# A nanobody against a bacterial PIN family toxin

The nanobody covers a largely helical surface of its target, a putative PIN family toxin component of a bacterial toxin-antitoxin system. Leucines and aromatic residues form a hydrophobic patch there, bordered by charged side chains and short loops.

Target sequence: MSDSKRFVIDSNLLISRLLLPDSASARAVRCALACGTLLFSKESLTELGQVLQRPKFDRYLTLPERRHFLLLLHRIGQEVVITRRVQACRDPKDDMILEVALNGQAHAIITGDKDLLVLHPYLGVPILTAAQFLETYGSDAAL

Starting nanobody: DVQLQASGGGSVQAGGSLRLSCVASQNILDFFYMGWYRQVPGSQRERVALIGDKRKEYAGSVEGRFTISRDNAKNSIYLQMNNLKPEDSAVYYCRADGIRDYWGQGTQVTVSS

Folding the sequences together gives this model.
Amino acid sequence: MSDSKRFVIDSNLLISRLLLPDSASARAVRCALACGTLLFSKESLTELGQVLQRPKFDRYLTLPERRHFLLLLHRIGQEVVITRRVQACRDPKDDMILEVALNGQAHAIITGDKDLLVLHPYLGVPILTAAQFLETYGSDAAL
Amino acid sequence: DVQLQASGGGSVQAGGSLRLSCVASQNILDFFYMGWYRQVPGSQRERVALIGDKRKEYAGSVEGRFTISRDNAKNSIYLQMNNLKPEDSAVYYCRADGIRDYWGQGTQVTVSS
Repeated sequence: MSDSKRFVIDSNLLISRLLLPDSASARAVRCALACGTLLFSKESLTELGQVLQRPKFDRYLTLPERRHFLLLLHRIGQEVVITRRVQACRDPKDDMILEVALNGQAHAIITGDKDLLVLHPYLGVPILTAAQFLETYGSDAAL
Repeated sequence: DVQLQASGGGSVQAGGSLRLSCVASQNILDFFYMGWYRQVPGSQRERVALIGDKRKEYAGSVEGRFTISRDNAKNSIYLQMNNLKPEDSAVYYCRADGIRDYWGQGTQVTVSS
């Protein structure tokens, strides 16, 4: 089996990995990073950075810790150049996630966003919750 | 790959103290969190304490008695365990939460009545 799957993970799940390290969301993110490569665009990484700057995270993470997370994701992930645009969601931010998946030929999108989940499968790309992802890829019981 | 070496366990009378140490094979600033977990045979592993740059959290059963700390220069975290009780007896595991999840081999703590 190929050792390089490609995944798109929404910002909320990536942040949940940091805030709730024992959660199902955190386990799904760790599994995705162990099984494959995180895809992002300049736009999607910028959006993650903006979300992480919100004051509600100040009690959990310092600003340097948040910048370190972004730098780490940028280093380990794969930047996708967006040449094909879509208008499938009410929120243009959600279209950004679909665009990364299509342009990067993602194997799956992992999200808790119901507006994205109802589009499953989107042009052949599965859209999965953290739990559904773990059912499919979660052979990492050694955690 | 990351190795975590836990030490400092042992046997102690109730009311006593122990200090656990965990040394990481790489710079601990590369982790988002480190922490201590414990496991009693037949039970699931439970979180005892968590530490990041700003954040310290404790399980309710140990709050006020245990203190987690870290020494960045020594790539280590510690758990100072005071006023130990028999129910604190367990294998204590060090955890580092980076890109991947890393666990130490564990150190036994036994508290006798």

Numbering is sequential along each chain, rather than by an antibody scheme. All structures and outcomes here come from computational prediction, not laboratory measurement. Each candidate carries replacements in the nanobody and is compared with the template, the best design up to that point.

## 1. Gly98Arg + Asp101Ser

In CDR3, Gly98 makes a backbone hydrogen bond to target Arg17, and Asp101 forms a salt bridge with target Arg30. The candidate is predicted to bind better and becomes the template.

Arg98 keeps the backbone bond and lies against target Leu72, although its charge approaches target Arg75. Ser101 only grazes the target. Elsewhere, a hydrogen bond to the target's Leu18 backbone passes from the nanobody's Tyr33 to its Arg55. The added packing may outweigh the lost salt bridge, but neither replacement is tested alone.

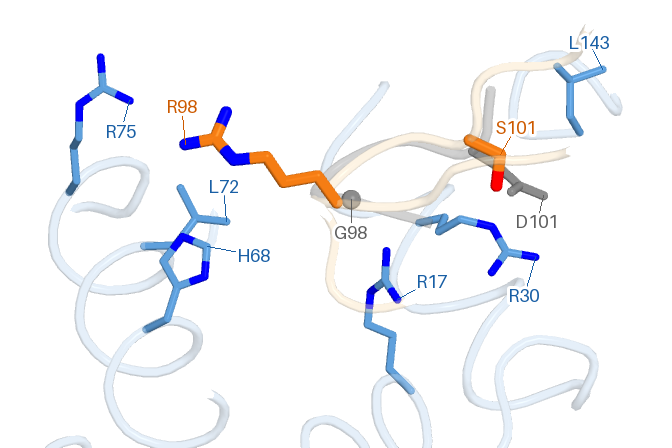
Gly98Arg + Asp101Ser near target Arg17, Arg30, Leu72 and Arg75, with old side chains gray, new ones orange and target residues blue. In every panel, a dashed line is a polar contact in that particular model; the text follows the consensus of the predictions, so the two can differ.

## 2. Phe32Leu + Lys54His

Phe32 in CDR1 rests on target Leu18, His68, Phe69 and Leu72. Lys54 in CDR2 touches target Thr62 and bonds to the backbone of target Asp58. The calculation strongly disfavors the pair.

No reliable binding arrangement emerges. Leucine may be too small to span the hydrophobic patch, and histidine too short to reach Asp58.

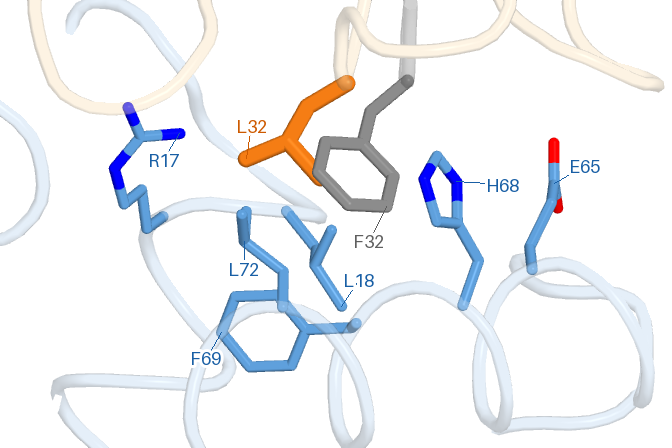
Phe32Leu beside target Leu18, His68, Phe69 and Leu72.

## 3. Arg100Asn + Ser101Gly

Both CDR3 residues are peripheral, with Arg100 brushing target Arg17 and Ser101 brushing target Arg30. Replacing them is predicted to be severely damaging.

The nanobody can no longer be placed with confidence. Such faint contacts do not explain this, though glycine might loosen the loop.

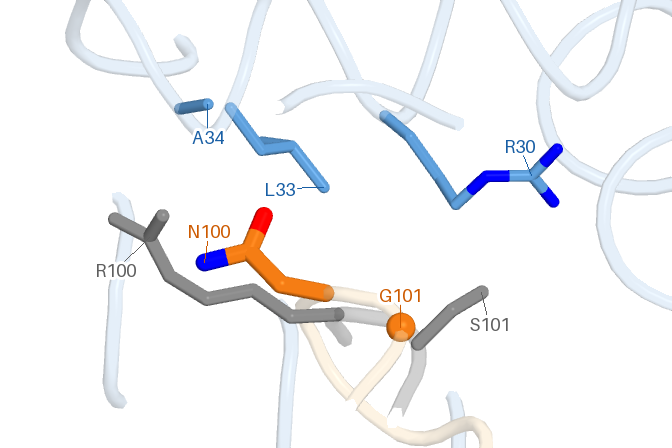
Arg100Asn + Ser101Gly with target Arg30, Leu33 and Ala34.

## 4. Tyr33Phe + Asp53Ser

Tyr33 in CDR1 leans on target Pro21. Asp53 in CDR2 makes a backbone hydrogen bond to target Glu65, with the two negative side chains close together. The change is expected to enhance affinity, and this candidate is the new template.

Phe33 retains the proline contact, while Ser53 hydrogen-bonds to Glu65. Relief of charge repulsion is a plausible reason, although the loss of the tyrosine hydroxyl may also contribute.

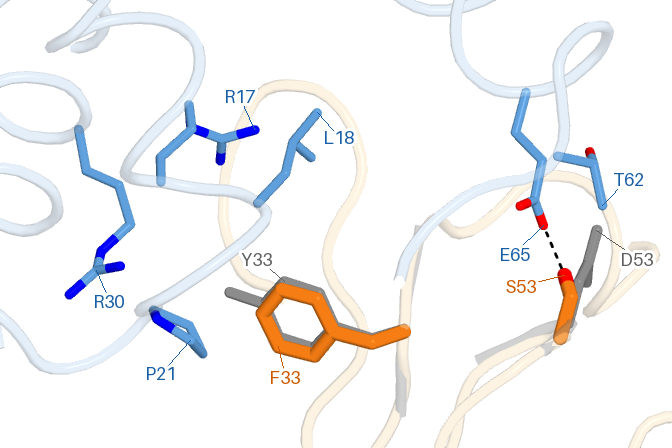
Tyr33Phe + Asp53Ser near target Pro21 and Glu65.

## 5. Arg95Asn + Asp97Tyr

These CDR3 residues form salt bridges, Arg95 with target Asp22 and Asp97 with target Arg17. The candidate ranks far lower.

Asn95 finds no steady partner, and Tyr97 settles on target Pro21, which the nanobody's Phe33 leaves. Its Arg55 also loses its bonds to the target backbone. The new packing apparently cannot compensate for the lost charge pairs.

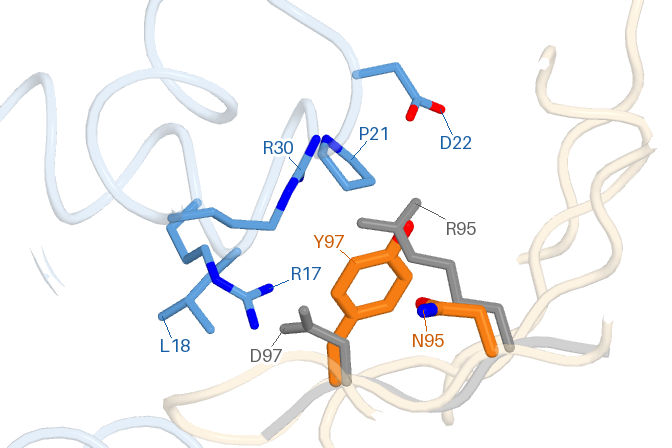
Arg95Asn + Asp97Tyr with target Arg17, Pro21 and Asp22.

## 6. Phe32Ser + Ser53Ala

Phe32 covers the hydrophobic patch and, in this template, also touches target Glu65, the hydrogen-bond partner of Ser53. A large reduction in affinity is expected.

The model finds no convincing complex. Removing the ring probably leaves the patch uncovered, while alanine has no hydroxyl to offer the glutamate.

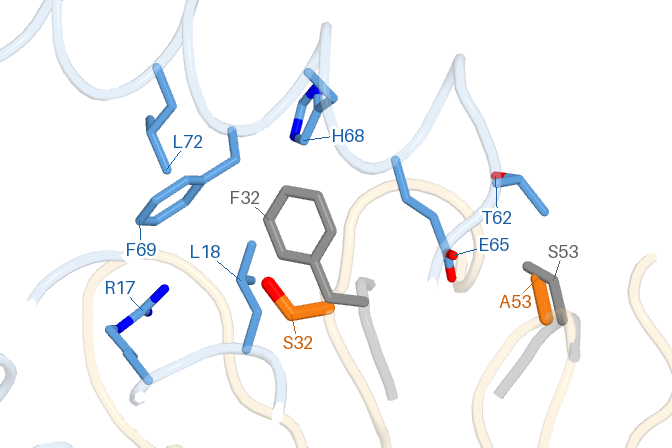
Phe32Ser + Ser53Ala near target Leu18, Glu65, Phe69 and Leu72.

## 7. Asp30Ala + Ser53Thr

Asp30 in CDR1 skims target His68, and Ser53 bonds to target Glu65. The replacements are predicted to be tolerated, with essentially no change, so the template stays.

Ala30 remains marginal and Thr53 preserves the hydrogen bond. Either small hydroxyl side chain seems to suit position 53.

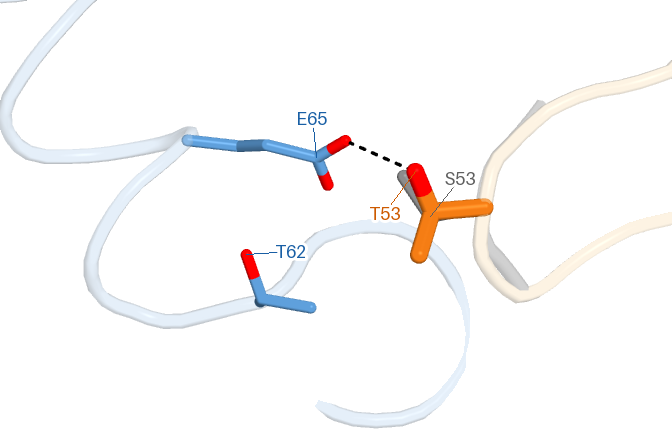
Ser53Thr beside target Thr62 and Glu65.

## 8. Leu50Thr + Lys54Asn

In CDR2, Leu50 contacts target Pro21, while Lys54 lies along target Asp58 and Thr62 and bonds to the Asp58 backbone. This candidate is predicted to bind much worse.

Thr50 has no lasting contact, and Asn54 merely skims the target from Asp58 to Thr62. The salt bridge between framework Arg47 and target Asp22 also disappears. The shorter side chains probably cannot reach their former partners.

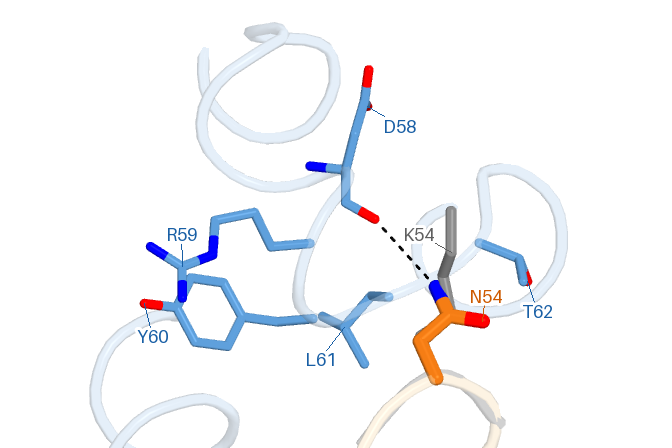
Lys54Asn alongside the target segment from Asp58 to Thr62.

## 9. Phe32Leu + Asp97Leu

Phe32 sits on the hydrophobic patch, and Asp97 pairs with target Arg17. The double leucine candidate ranks well below the template.

Its position on the target is uncertain. Leu32 again accompanies a steep predicted decline, but the removal of the aspartate's charge could share the responsibility.

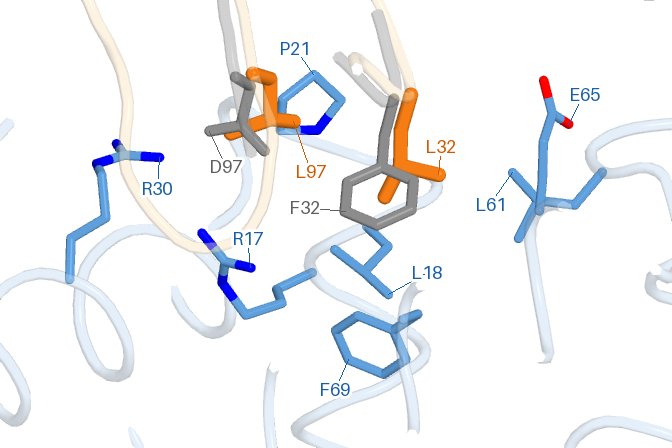
Phe32Leu + Asp97Leu near target Arg17, Leu18 and Phe69.

## 10. Phe32Pro + Arg100Glu

Phe32 spans the patch from target Leu18 to Leu72, whereas Arg100 has only a glancing contact with target Arg17. These replacements are heavily disfavored by the calculation.

Pro32 touches only Leu18, and Glu100 stays peripheral, forming no salt bridge. Lost packing is the likelier cause, though proline may also distort CDR1.

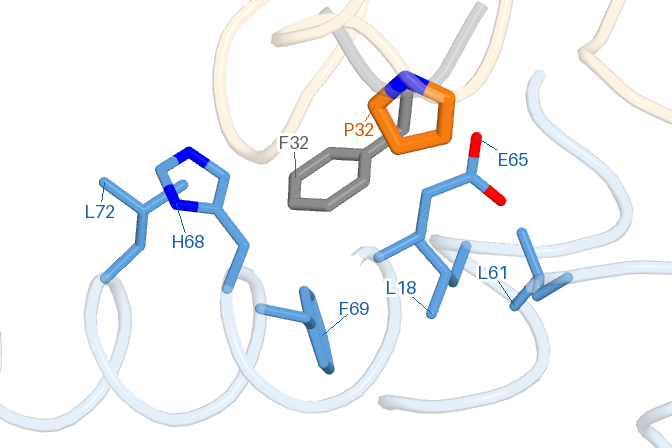
Phe32Pro with target Leu18, His68, Phe69 and Leu72.

## 11. Asp30Asn + Arg95Gly

Asp30 lies at the fringe by target His68, and Arg95 forms its salt bridge with target Asp22. The combination is expected to reduce affinity.

Asn30 is just as marginal, Gly95 makes no stable contact, and framework Tyr37 loses its hold on Asp22. Since position 30 accepted alanine, the missing arginine is the more probable cause, despite its former proximity to the like-charged target Arg30.

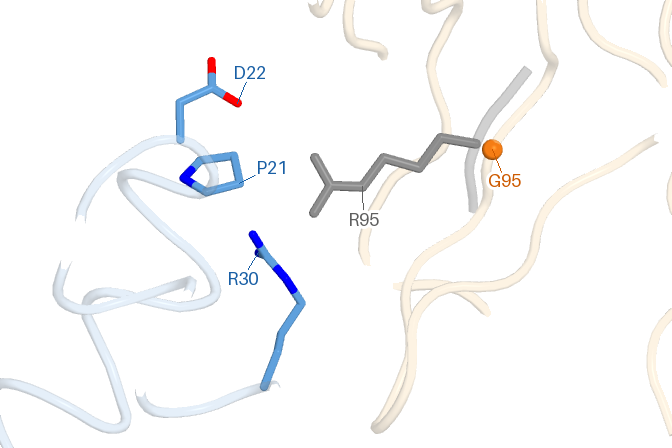
Arg95Gly near target Pro21, Asp22 and Arg30.

## 12. Phe33Asn + Leu50Ile

The nanobody's Phe33 and Leu50 both press against target Pro21. Predicted binding is far worse after their replacement.

Asn33 hydrogen-bonds to the target's Leu18 backbone, a contact that the nanobody's Arg55 loses, and Ile50 scarcely reaches the proline. A new polar contact seems a poor exchange for nonpolar packing around Pro21.

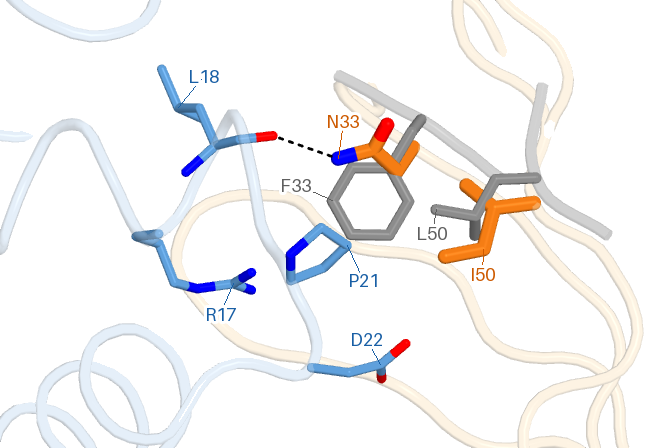
Phe33Asn + Leu50Ile around target Leu18, Pro21 and Asp22.

## 13. Phe32Met + Ser53Arg

Phe32 occupies the hydrophobic patch, and Ser53 bonds to target Glu65 at its edge. The pair is predicted to be highly damaging.

No dependable complex is obtained. Flexible methionine may substitute poorly for a flat ring, and arginine, although complementary in charge to Glu65, may be too bulky.

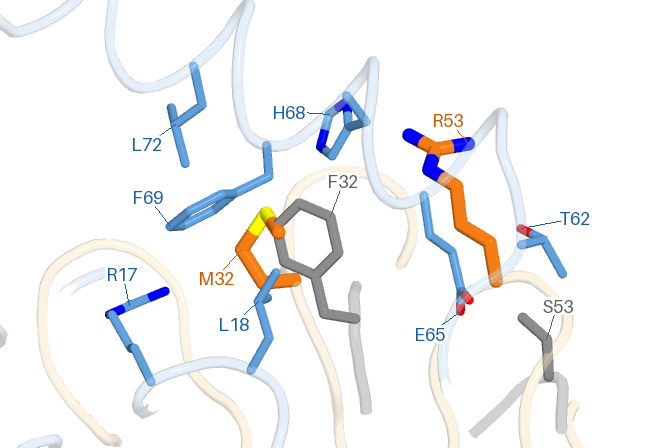
Phe32Met + Ser53Arg with target Leu18, Glu65, Phe69 and Leu72.

## 14. Ile99Thr + Ser101Ala

Ile99 in CDR3 nestles against target Leu72 and Ile76 and makes a backbone hydrogen bond to target Arg17. Ser101 lightly touches target Arg30. The candidate ranks lower.

Thr99 keeps the bond and the Leu72 contact but loses Ile76, while Ala101 stays at the margin. The smaller, more polar threonine probably covers this nonpolar surface less well.

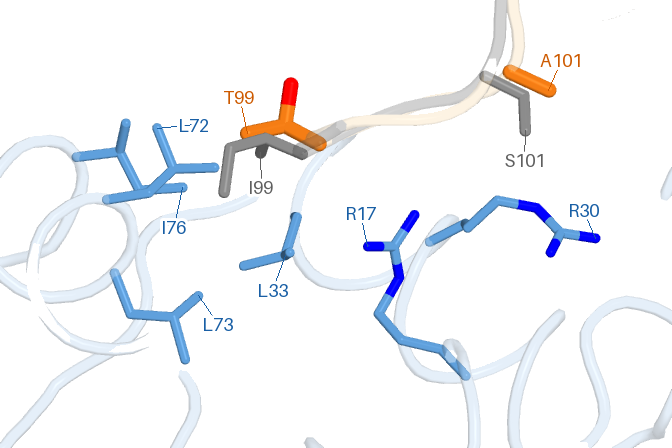
Ile99Thr + Ser101Ala near target Arg17, Arg30, Leu72 and Ile76.

## 15. Phe32Tyr + Arg55Lys

Phe32 lies on the hydrophobic patch. Arg55 in CDR2 bonds to the backbone of target Leu18 and Leu19 and rests on target Tyr60. Affinity is expected to fall sharply.

Tyr32 hydrogen-bonds to target His68 and the Phe69 backbone, but no longer packs against Leu72. Lys55 loses the arginine's contacts and sits near the positive target Arg59. The added hydroxyl may shift the ring, and lysine lacks the broad guanidinium group suited to bridging backbone carbonyls.

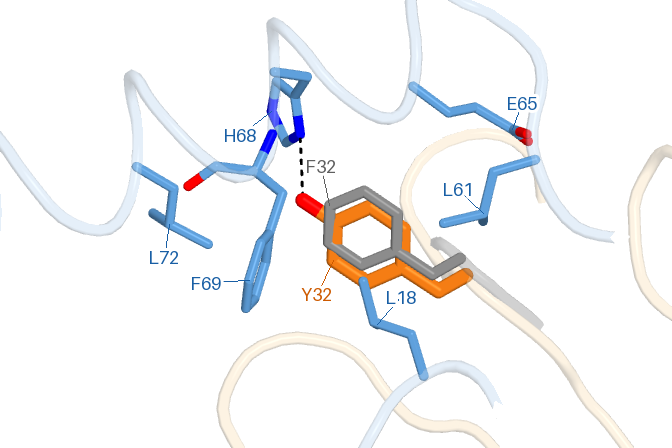
Phe32Tyr among target Leu18, His68, Phe69 and Leu72.

## 16. Ser53Phe + Arg98Asp

Ser53 bonds to target Glu65. Arg98 contacts target Leu72, makes a backbone bond to target Arg17 and lies near target Arg75. The calculation disfavors this candidate by a wide margin.

Phe53 meets Glu65 without a hydrogen bond. Asp98 still touches Leu72, but loses the backbone bond and gains no salt bridge to Arg75. The lost hydrogen bonds may outweigh any relief of repulsion.

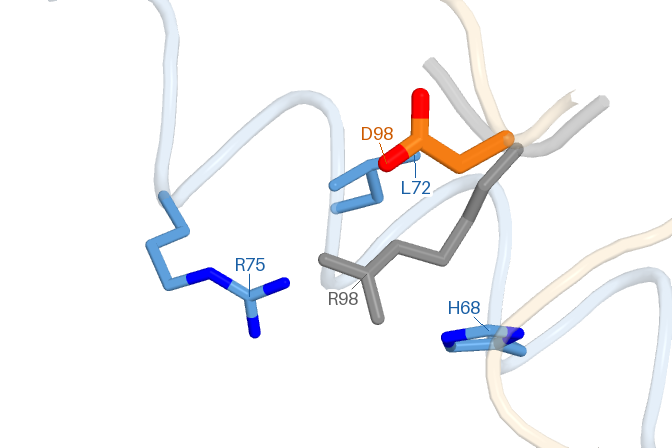
Arg98Asp beside target His68, Leu72 and Arg75.

## What the target wants from a binder

The best design is candidate 4, which carries Tyr33Phe + Asp53Ser + Gly98Arg + Asp101Ser. It ranks far above the starting nanobody, although its modelled interface is only moderately confident.

Final sequence: DVQLQASGGGSVQAGGSLRLSCVASQNILDFFFMGWYRQVPGSQRERVALIGSKRKEYAGSVEGRFTISRDNAKNSIYLQMNNLKPEDSAVYYCRADRIRSYWGQGTQVTVSS

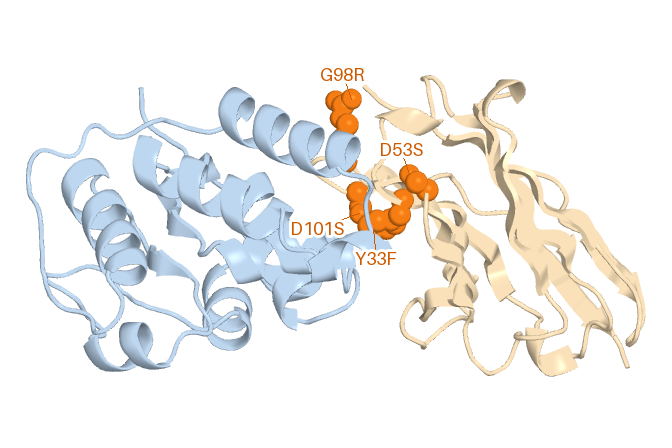
The final complex, with the target pale blue, the nanobody pale orange and side chains that differ from the start as orange spheres.

Because replacements come in pairs, preferences at single positions are inferences. The predictions favor Phe32 on the patch formed by target Leu18, His68, Phe69 and Leu72, as every candidate altering it ranks far lower. They also favor nonpolar Ile99 against target Leu72 and Ile76, with Arg98 alongside, and Phe33 and Leu50 against target Pro21.

Around this packing, they favor Arg95 with framework Tyr37 and Arg47 at target Asp22, and Asp97 opposite target Arg17. In CDR2, the long side chains of Lys54 and Arg55 reach the target backbone, and serine or threonine at position 53 suits target Glu65.

The calculations argue against an acidic or bulky residue at nanobody position 53, against shortening the side chains that reach the target, and against trading nonpolar packing for new hydrogen bonds. Position 30 appears permissive, but light contact does not guarantee freedom, since changing positions 100 and 101 together is predicted to be severely damaging.